# Antibody substitutions against a bacterial nucleotidyltransferase domain

The target is a bacterial polymerase beta nucleotidyltransferase domain-containing protein, possibly just one domain of it.

Target sequence: MQNINLLPFSDDVVKKLDNLVSVIRSSVTDCCKIVLFGSYARAEYKASSDFDILVLTETVVPREIRGELYSFFEENNSDLVFYTTEAFNDSQALLVRRIKKEGVLLWKG

Starting antibody Fv, numbered sequentially along each chain: VH: EVQLVESGGGLVKPGGSLKLSCAASGFEEGNYVDSWVRQTPEKRLEWVAMINSGGTYIYYPDSVKGRFTISRDNAKNTLYLQMSSLRSEDTAMYYCARDELLNPDSYWGQGTLVTVSA VL: DIQMTQSPASQSASLGESVTITCLASQTISSSLAWYQQKPGKSPQLLIYAASSLMDGVPSRFSGSGSGTKFSFKISSLQAEDFVSYYCQQYYRGSMTFGGGTKLEIK

A model of the two together, with the target as the first chain:
């Protein structure tokens, strides 16, 4: 949870993000990076705002593991997006461009 | 090749003002935390201002709050430090630094010297 | 403000020896600590972030450890180019405070 501390998030926010990162890491063995984006990354969040989390992996995360993580994150007011590092780096999708502009590293392997 | 180049340093009397610039070149569009850090004649390093790429996080330590203003012009890829009410203890080499938020990379310029003397 | 107490202020050592530099934070900063090297006449250069993570291209003889309030920086098998100054820096919750620095001199 290292680059996130360059920004003045509260202890409560950082603890919630730490928990989400820990759950991802326990389920995804080839995780390369975990990135915060969206309203929290832009400092435009409200109390009702969801966390938006990108998971970068070396290989595609199996559907069953993704499904379990989606369910956990939905229960924790959080959204997940998965990309392989190669697909993320090569993508021209608007979401990927947004993440490259506003993303904040939460964890790196 | 990424580069940060500071300019605008010089000699100024106490109570005076000075505006520093930091030109960024070679950087990809991204999310950064840009800072001004000064090094005193005693070699102490002191952070004096911080701004993120979106301009939504701007912070100063108490020692310069109300006297220094950090700003950026994204169209020119330039970071600024407006200093006012300068004191002799503000004498230092002023560096700009850029930390990436997506990667753990950090970049520093070569510095510009500010001397505050009567 | 978070105070960083770095020790020693100076240290003499011989080539091939190991040295350890410490930083103490006035409150917990988790692992939000960086170590910088500064050569004479140059700007600081980041060596270690997150207390223990080496930047790409930094020799493995450099290492860092610690969390909370106490942090250590170690150089094993000192080389001639290592006899320069070193600074710790906390970056907890958007603030930044540097240690007082350590000048490493060849004996």
């Amino acid at each position: 949870m290292q680059n996130i501390n360059l920004l003045p998030f509260s202890d409560d926010v950082v603890k919630k993000l730490d928990n989400l990162v820990s759950v991802i890491r326990s389920s995804v063995t080839d995780c390369c990076k975990i990135v915060l984006f969206g309203s929290y990354a832009r400092a435009e969040y409200k109390a009702s705002s969801d966390f938006d989390i990108l998971v970068l992996t070396e290989t595609v995360v199996p559907r069953e593991i993704r499904g379990e993580l989606y369910s956990f994150f939905e229960e924790n007011n959080s959204d997940l997006v998965f990309y392989t590092t190669e697909a993320f780096n090569d993508s021209q999708a608007l979401l990927v461009r947004r993440i490259k502009k506003e993303g904040v590293l939460l964890w790196k392997g | 090749e990424v580069q940060l180049v500071e300019s605008g340093g010089g000699l100024v009397k106490p109570g005076g003002s000075l505006k520093l610039s930091c030109a960024a070149s070679g950087f990809e569009e991204g999310n950064y935390v840009d800072s001004w850090v000064r090094q005193t004649p005693e070699k102490r390093l002191e952070w004096v201002a911080m701004i993120n790429s979106g301009g939504t996080y701007i912070y100063y330590p108490d020692s310069v709050k109300g006297r220094f203003t950090i700003s950026r012009d994204n169209a020119k890829n330039t970071l600024y430090l407006q200093m006012s009410s300068l004191r002799s203890e503000d004498t230092a080499m002023y560096y700009c630094a850029r930390d990436e938020l997506l990667n753990p990379d950090s970049y520093w310029g070569q510095g510009t010297l500010v001397t505050v003397s009567a | 403000d978070i105070q960083m107490t770095q020790s020693p202020a100076s240290q003499s050592a011989s080539l091939g020896e190991s040295v350890t530099i410490t930083c103490l934070a006035s409150q917990t900063i988790s692992s939000s600590l960086a170590w910088y090297q500064q050569k004479p006449g140059k700007s600081p250069q980041l060596l270690i972030y997150a207390a223990s993570s080496l930047m790409d291209g930094v020799p493995s003889r450099f290492s860092g450890s610690g969390s909370g309030t106490k942090f250590s920086f170690k150089i094993s098998s000192l080389q001639a180019e290592d006899f320069v100054s070193y600074y710790c820096q906390q970056y907890y919750r958007g603030s930044m405070t540097f240690g007082g620095g350590t000048k490493l001199e060849i004996k």

All structures and binding outcomes here are computed predictions, not measurements.

## Heavy L102->V, light Y91->E, light R93->W

How do these CDR-H3 and CDR-L3 substitutions compare with the start?

Result: Predicted affinity falls. The shorter heavy V102 keeps target G103 but loses V35 and K100. Light E91 scarcely reaches target Q2, N5 and L6, where tyrosine packed. Light W93 finds nonpolar contacts but gives up arginine's salt bridge to target D11.

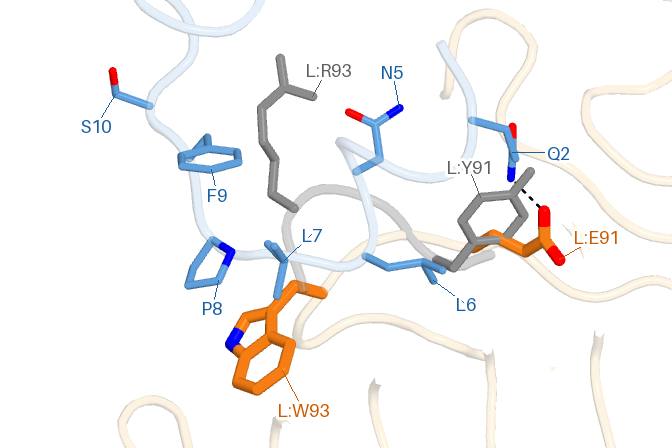
Light R93->W and Y91->E near target N5, L6 and P8, with old side chains gray, new ones orange and target residues blue. Dashes in these pictures mark polar contacts in a single prediction; the text goes by what most predictions agree on, which may be fewer bonds.

## Heavy Y59->V, heavy L101->I, light R93->V

What do β-branched residues do in CDR-H2, CDR-H3 and CDR-L3?

Result: The variant is predicted to be strongly deleterious, and no reliable complex emerges. Previously, heavy Y59 lay against target P8, and heavy L101 against target L6, L7 and V104. Light V93 cannot supply a charge for target D11, but the cause remains unresolved.

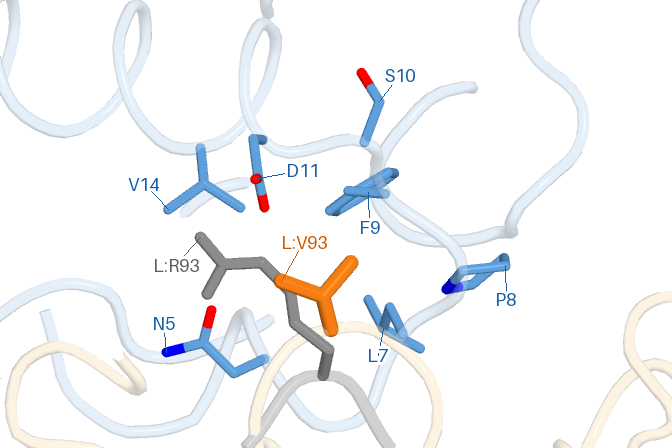
Light R93->V near target N5 and D11.

## Heavy N31->D, heavy L102->R, light R93->K

Can CDR-H1, CDR-H3 and CDR-L3 accept these charged residues?

Result: Predicted affinity falls sharply, leaving no trustworthy binding geometry. Heavy N31 had hydrogen-bonded to the backbone of target E102 and G103, and aspartate lacks its side-chain donor. Heavy R102 may also put charge where leucine met nonpolar target V35.

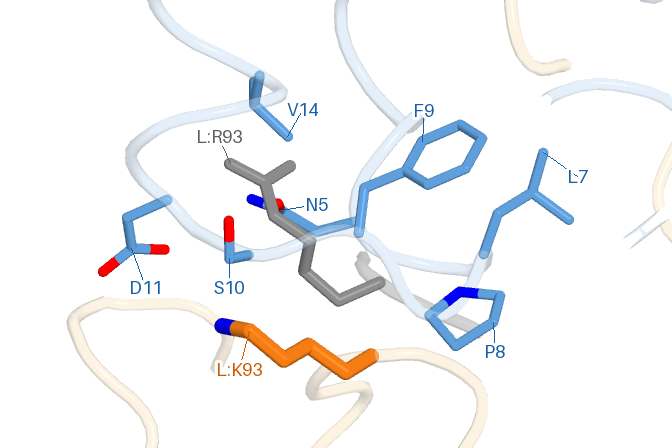
Light R93->K near target F9 and D11.

## Heavy M50->W, heavy Y57->L, light Y91->Q

What follows from moving aromatic bulk around CDR-H2 and CDR-L3?

Result: The variant is predicted to be neutral, and the starting design stays. Heavy W50 packs against target L6, which methionine only grazed. That may offset heavy L57 losing target L7 and light Q91 losing its close fit with target Q2, N5 and L6.

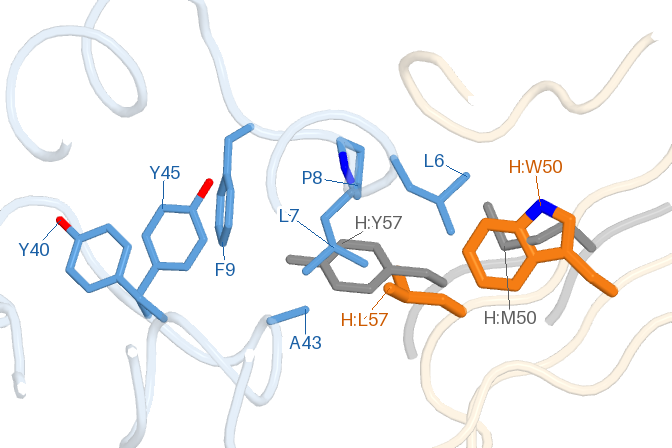
Heavy Y57->L and M50->W near target L6, L7 and P8.

## Heavy E100->Y, heavy L102->Y, light R93->K

How do tyrosines in CDR-H3 fare alongside lysine in CDR-L3?

Result: This combination underperforms in silico. Heavy position 100 loses its backbone hydrogen bond to target N3, and heavy Y102 loses target K100. Light K93 retains the salt bridge to target D11, but not arginine's side-chain hydrogen bonds to N5 and F9, suggesting that charge is only part of arginine's role.

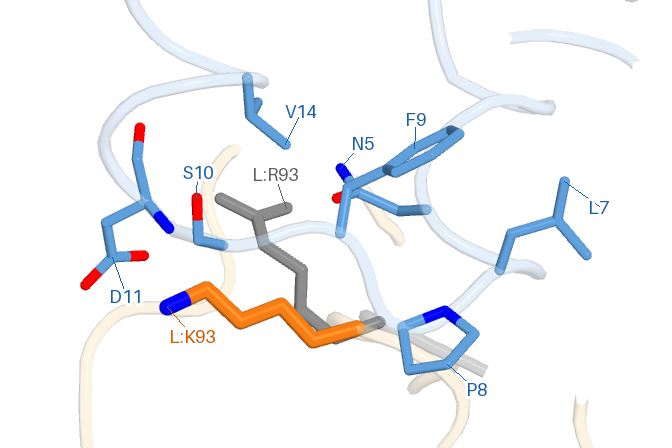
Light R93->K near target N5, F9 and D11.

## Heavy L101->F, light Y49->F, light A50->S

What happens when CDR-H3 changes together with CDR-L2 and the adjacent framework?

Result: The set is predicted to be damaging. Heavy F101 preserves leucine's contacts, light F49 reaches target M1, and light S50 hydrogen-bonds to target Q2. However, heavy Y57 and Y59 lose packing on target L7, P8 and A43, perhaps because the interface shifts.

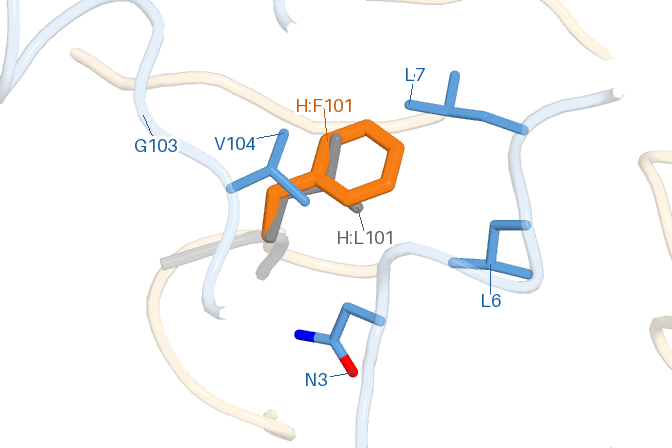
Heavy L101->F near target L6, L7 and V104.

## Heavy Y57->T, heavy N103->D, light G94->N

Do small polar residues suit these CDR-H2, CDR-H3 and CDR-L3 positions?

Result: Predicted affinity falls. Heavy D103 turns a hydrogen bond with target K33 into a salt bridge, but heavy T57 loses all of tyrosine's packing on target L7, P8 and A43. Light N94 touches target P8 while losing glycine's backbone bond to N5.

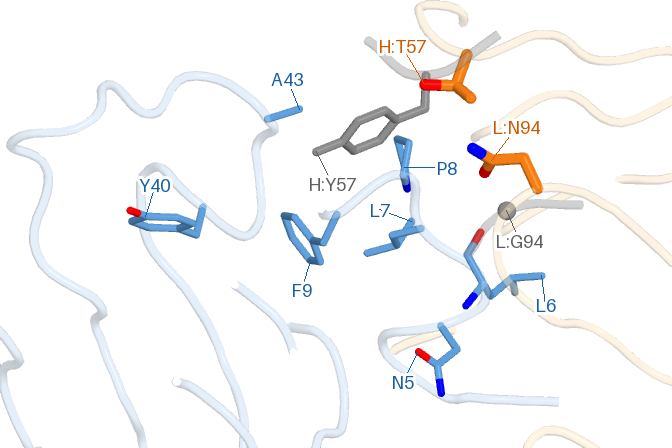
Light G94->N and heavy Y57->T near target N5, P8 and A43.

## Heavy L101->I, heavy P104->H, light R93->K

How does the antibody respond to this trio in CDR-H3 and CDR-L3?

Result: It underperforms badly in silico, with no dependable model of the complex. Heavy P104 had rested against target K108. Both variants containing heavy I101 lack a reliable complex, so branching might disturb leucine's backbone pairing with target L105, though both also replace light R93.

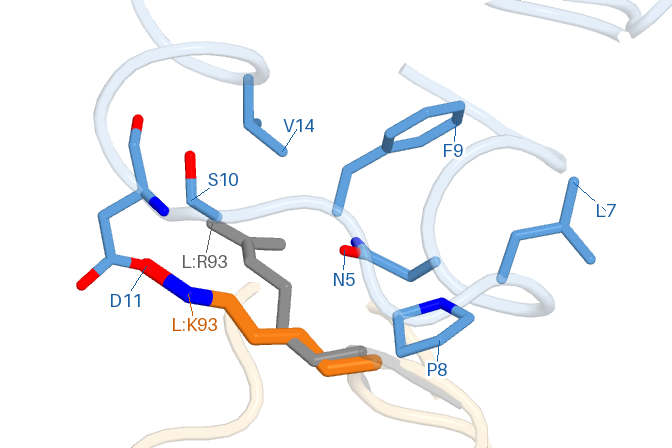
Light R93->K near target D11 and V14.

## Heavy G54->T, light S31->D, light S32->A

What comes of changing small residues in CDR-H2 and CDR-L1?

Result: Predicted affinity rises, and this becomes the best design so far. Light A32 still packs against target N5, without serine's hydrogen bond. Heavy T54 and light D31 merely brush target R42 and N5, respectively. These contacts do not explain the gain.

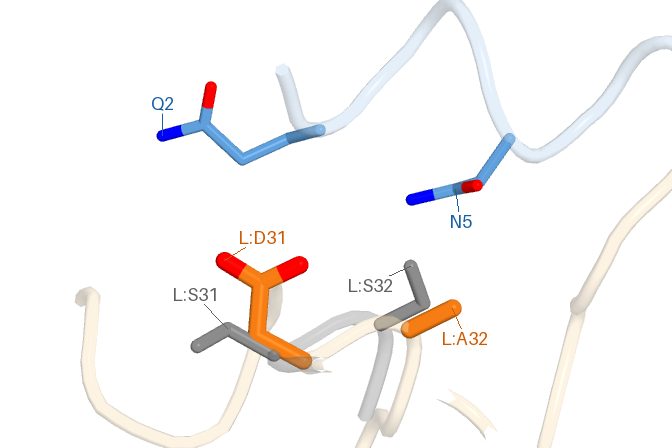
Light S32->A and S31->D near target Q2 and N5.

## Heavy N52->D, light Y49->I, light M96->L

How do these CDR-H2, framework and CDR-L3 substitutions compare with the best design so far?

Result: They are predicted to be beneficial together and are carried forward. All three barely contact the target, and light I49 gives up tyrosine's packing on target Q2. Heavy T56 gains target A43, and light G94 switches its backbone bond from target N5 to L6. The benefit may be indirect.

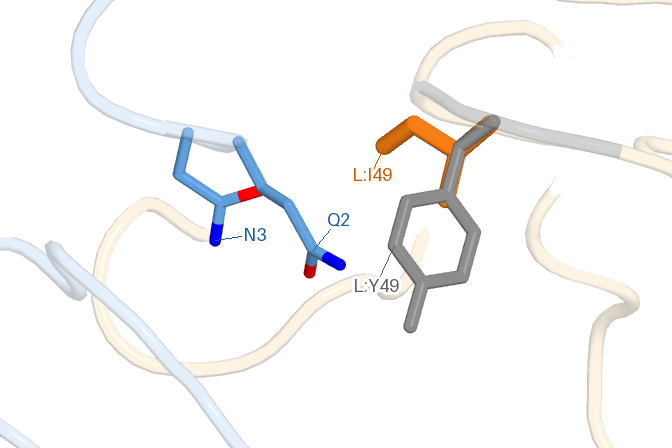
Light Y49->I near target Q2 and N3.

## Heavy T56->A, heavy Y57->L, light Y91->F

What is the effect of removing hydroxyl groups from CDR-H2 and CDR-L3?

Result: The variant is predicted to be deleterious. Heavy A56 largely loses target A43, heavy L57 loses target L7, and light F91 keeps target L6 but not N5. Reduced packing is a plausible cause.

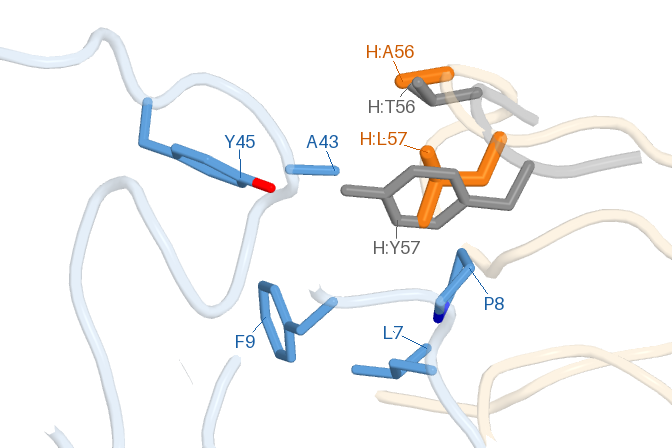
Heavy Y57->L and T56->A near target L7, P8 and A43.

## Heavy E29->T, heavy Y59->P, light G94->A

Are these substitutions in CDR-H1, CDR-H2 and CDR-L3 tolerated?

Result: Predicted affinity falls. Heavy T29 still packs against target K101, but heavy P59 loses target P8, and light A94 loses the backbone bond to target L6. Proline and alanine restrict the backbone more than the residues they replace, which may matter here.

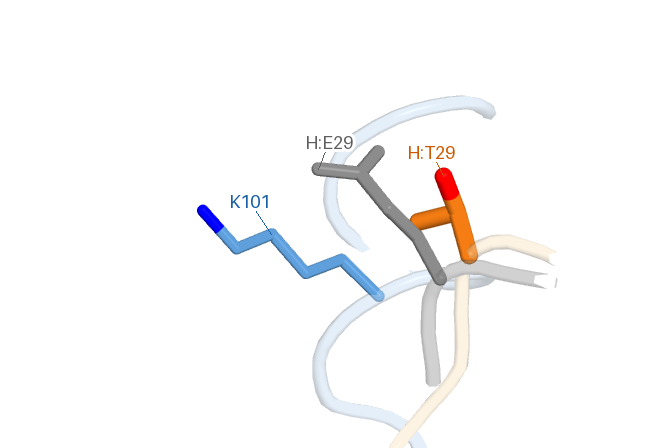
Heavy E29->T beside target K101.

## Heavy D99->N, heavy P104->L, light L96->F

What does adding an amide and larger nonpolar residues to CDR-H3 and CDR-L3 do?

Result: The variant outperforms the best design so far in silico and replaces it. Heavy L104 packs against target Q2 and L105, where proline made only glancing contacts. Light F96 now packs against target L6, while heavy N99 stays marginal. Better nonpolar filling probably outweighs the lost hydrogen bonds to target K33 and L6.

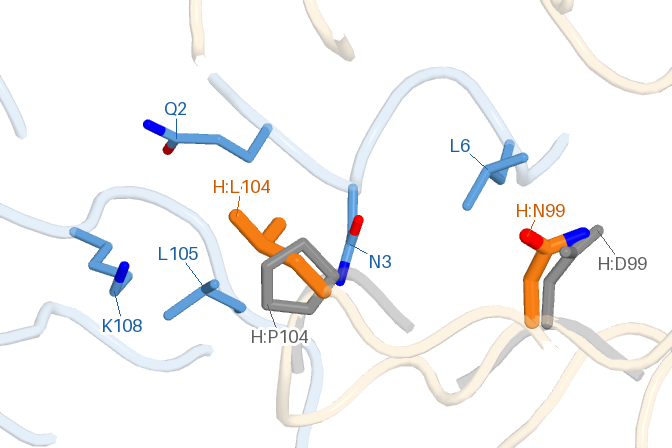
Heavy P104->L and D99->N near target Q2, L6 and L105.

## Heavy T54->D, heavy L101->S, light R93->Q

How do these polar replacements in CDR-H2, CDR-H3 and CDR-L3 fare?

Result: They are predicted to be severely damaging. Heavy S101 keeps its backbone bonds but loses target L6 and L7. Light Q93 offers only a hydrogen bond to target D11, replacing arginine's salt bridge and wider network. Both losses probably matter, whereas heavy position 54 remains peripheral.

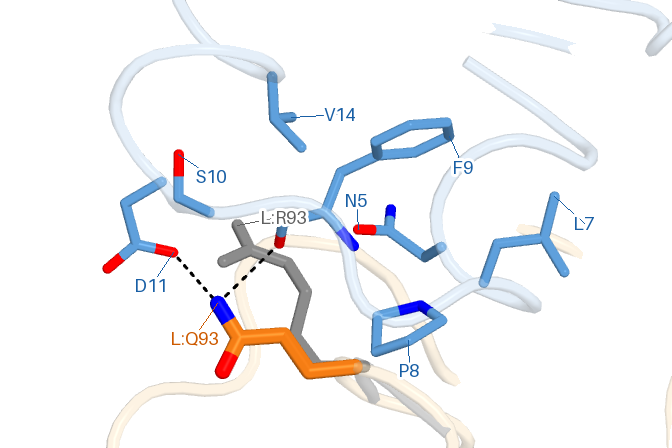
Light R93->Q near target P8, D11 and V14.

## Heavy Y57->I, heavy L104->P, light S95->Q

What happens when proline returns to CDR-H3 alongside changes in CDR-H2 and CDR-L3?

Result: Predicted affinity falls. Heavy I57 keeps target P8 but loses L7 and A43, a likely cost. Heavy P104 trades target Q2 for M1 and K108, and light position 95 makes no lasting contact before or after.

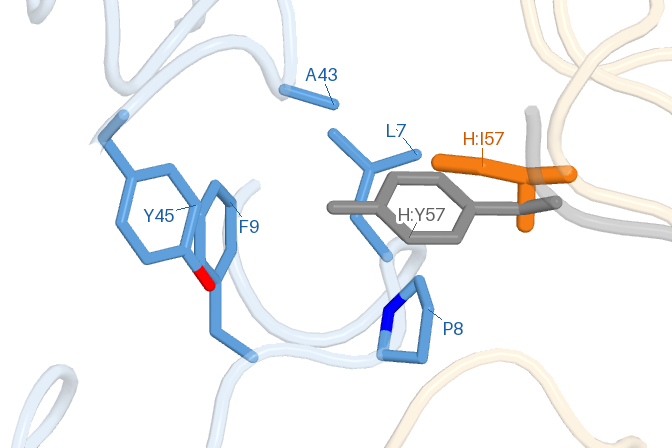
Heavy Y57->I near target L7, P8 and A43.

## The overall best design

The best design carries heavy N52->D, G54->T, D99->N and P104->L, with light S31->D, S32->A, Y49->I and M96->F (by way of leucine). It far outperforms the start in silico, with a confidently modelled interface.

Final sequence: VH: EVQLVESGGGLVKPGGSLKLSCAASGFEEGNYVDSWVRQTPEKRLEWVAMIDSTGTYIYYPDSVKGRFTISRDNAKNTLYLQMSSLRSEDTAMYYCARNELLNLDSYWGQGTLVTVSA VL: DIQMTQSPASQSASLGESVTITCLASQTISDALAWYQQKPGKSPQLLIIAASSLMDGVPSRFSGSGSGTKFSFKISSLQAEDFVSYYCQQYYRGSFTFGGGTKLEIK

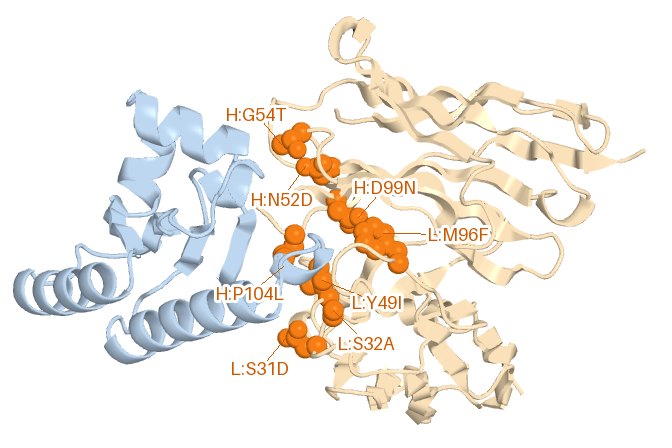
The final complex, with the target pale blue, the antibody pale orange and substituted side chains as orange spheres.

## What this target wants

Because substitutions come in groups, preferences at single positions are inferences.

The predictions favor nonpolar coverage of target L6, L7 and P8. Leucine at heavy 101 covers target L6, L7 and V104 while its backbone bonds to N3 and L105. Aromatic rings suit heavy 57 and 59 and light 91 and 96, and leucines at heavy 102 and 104 extend the packing to target V35 and L105.

Among polar contacts, they favor arginine at light 93, pairing with target D11 and the F9 backbone. The best design also keeps heavy N31 against the backbone of target K101 and E102, and heavy E29 paired with target K101.

They argue against replacing light R93, even with lysine, and against swapping either leucine at heavy 101 or 102. Shrinking heavy Y57 is also best avoided, since it is tolerated only in the variant that adds heavy W50. A new salt bridge or hydrogen bond does not ensure higher predicted affinity when packing is lost elsewhere.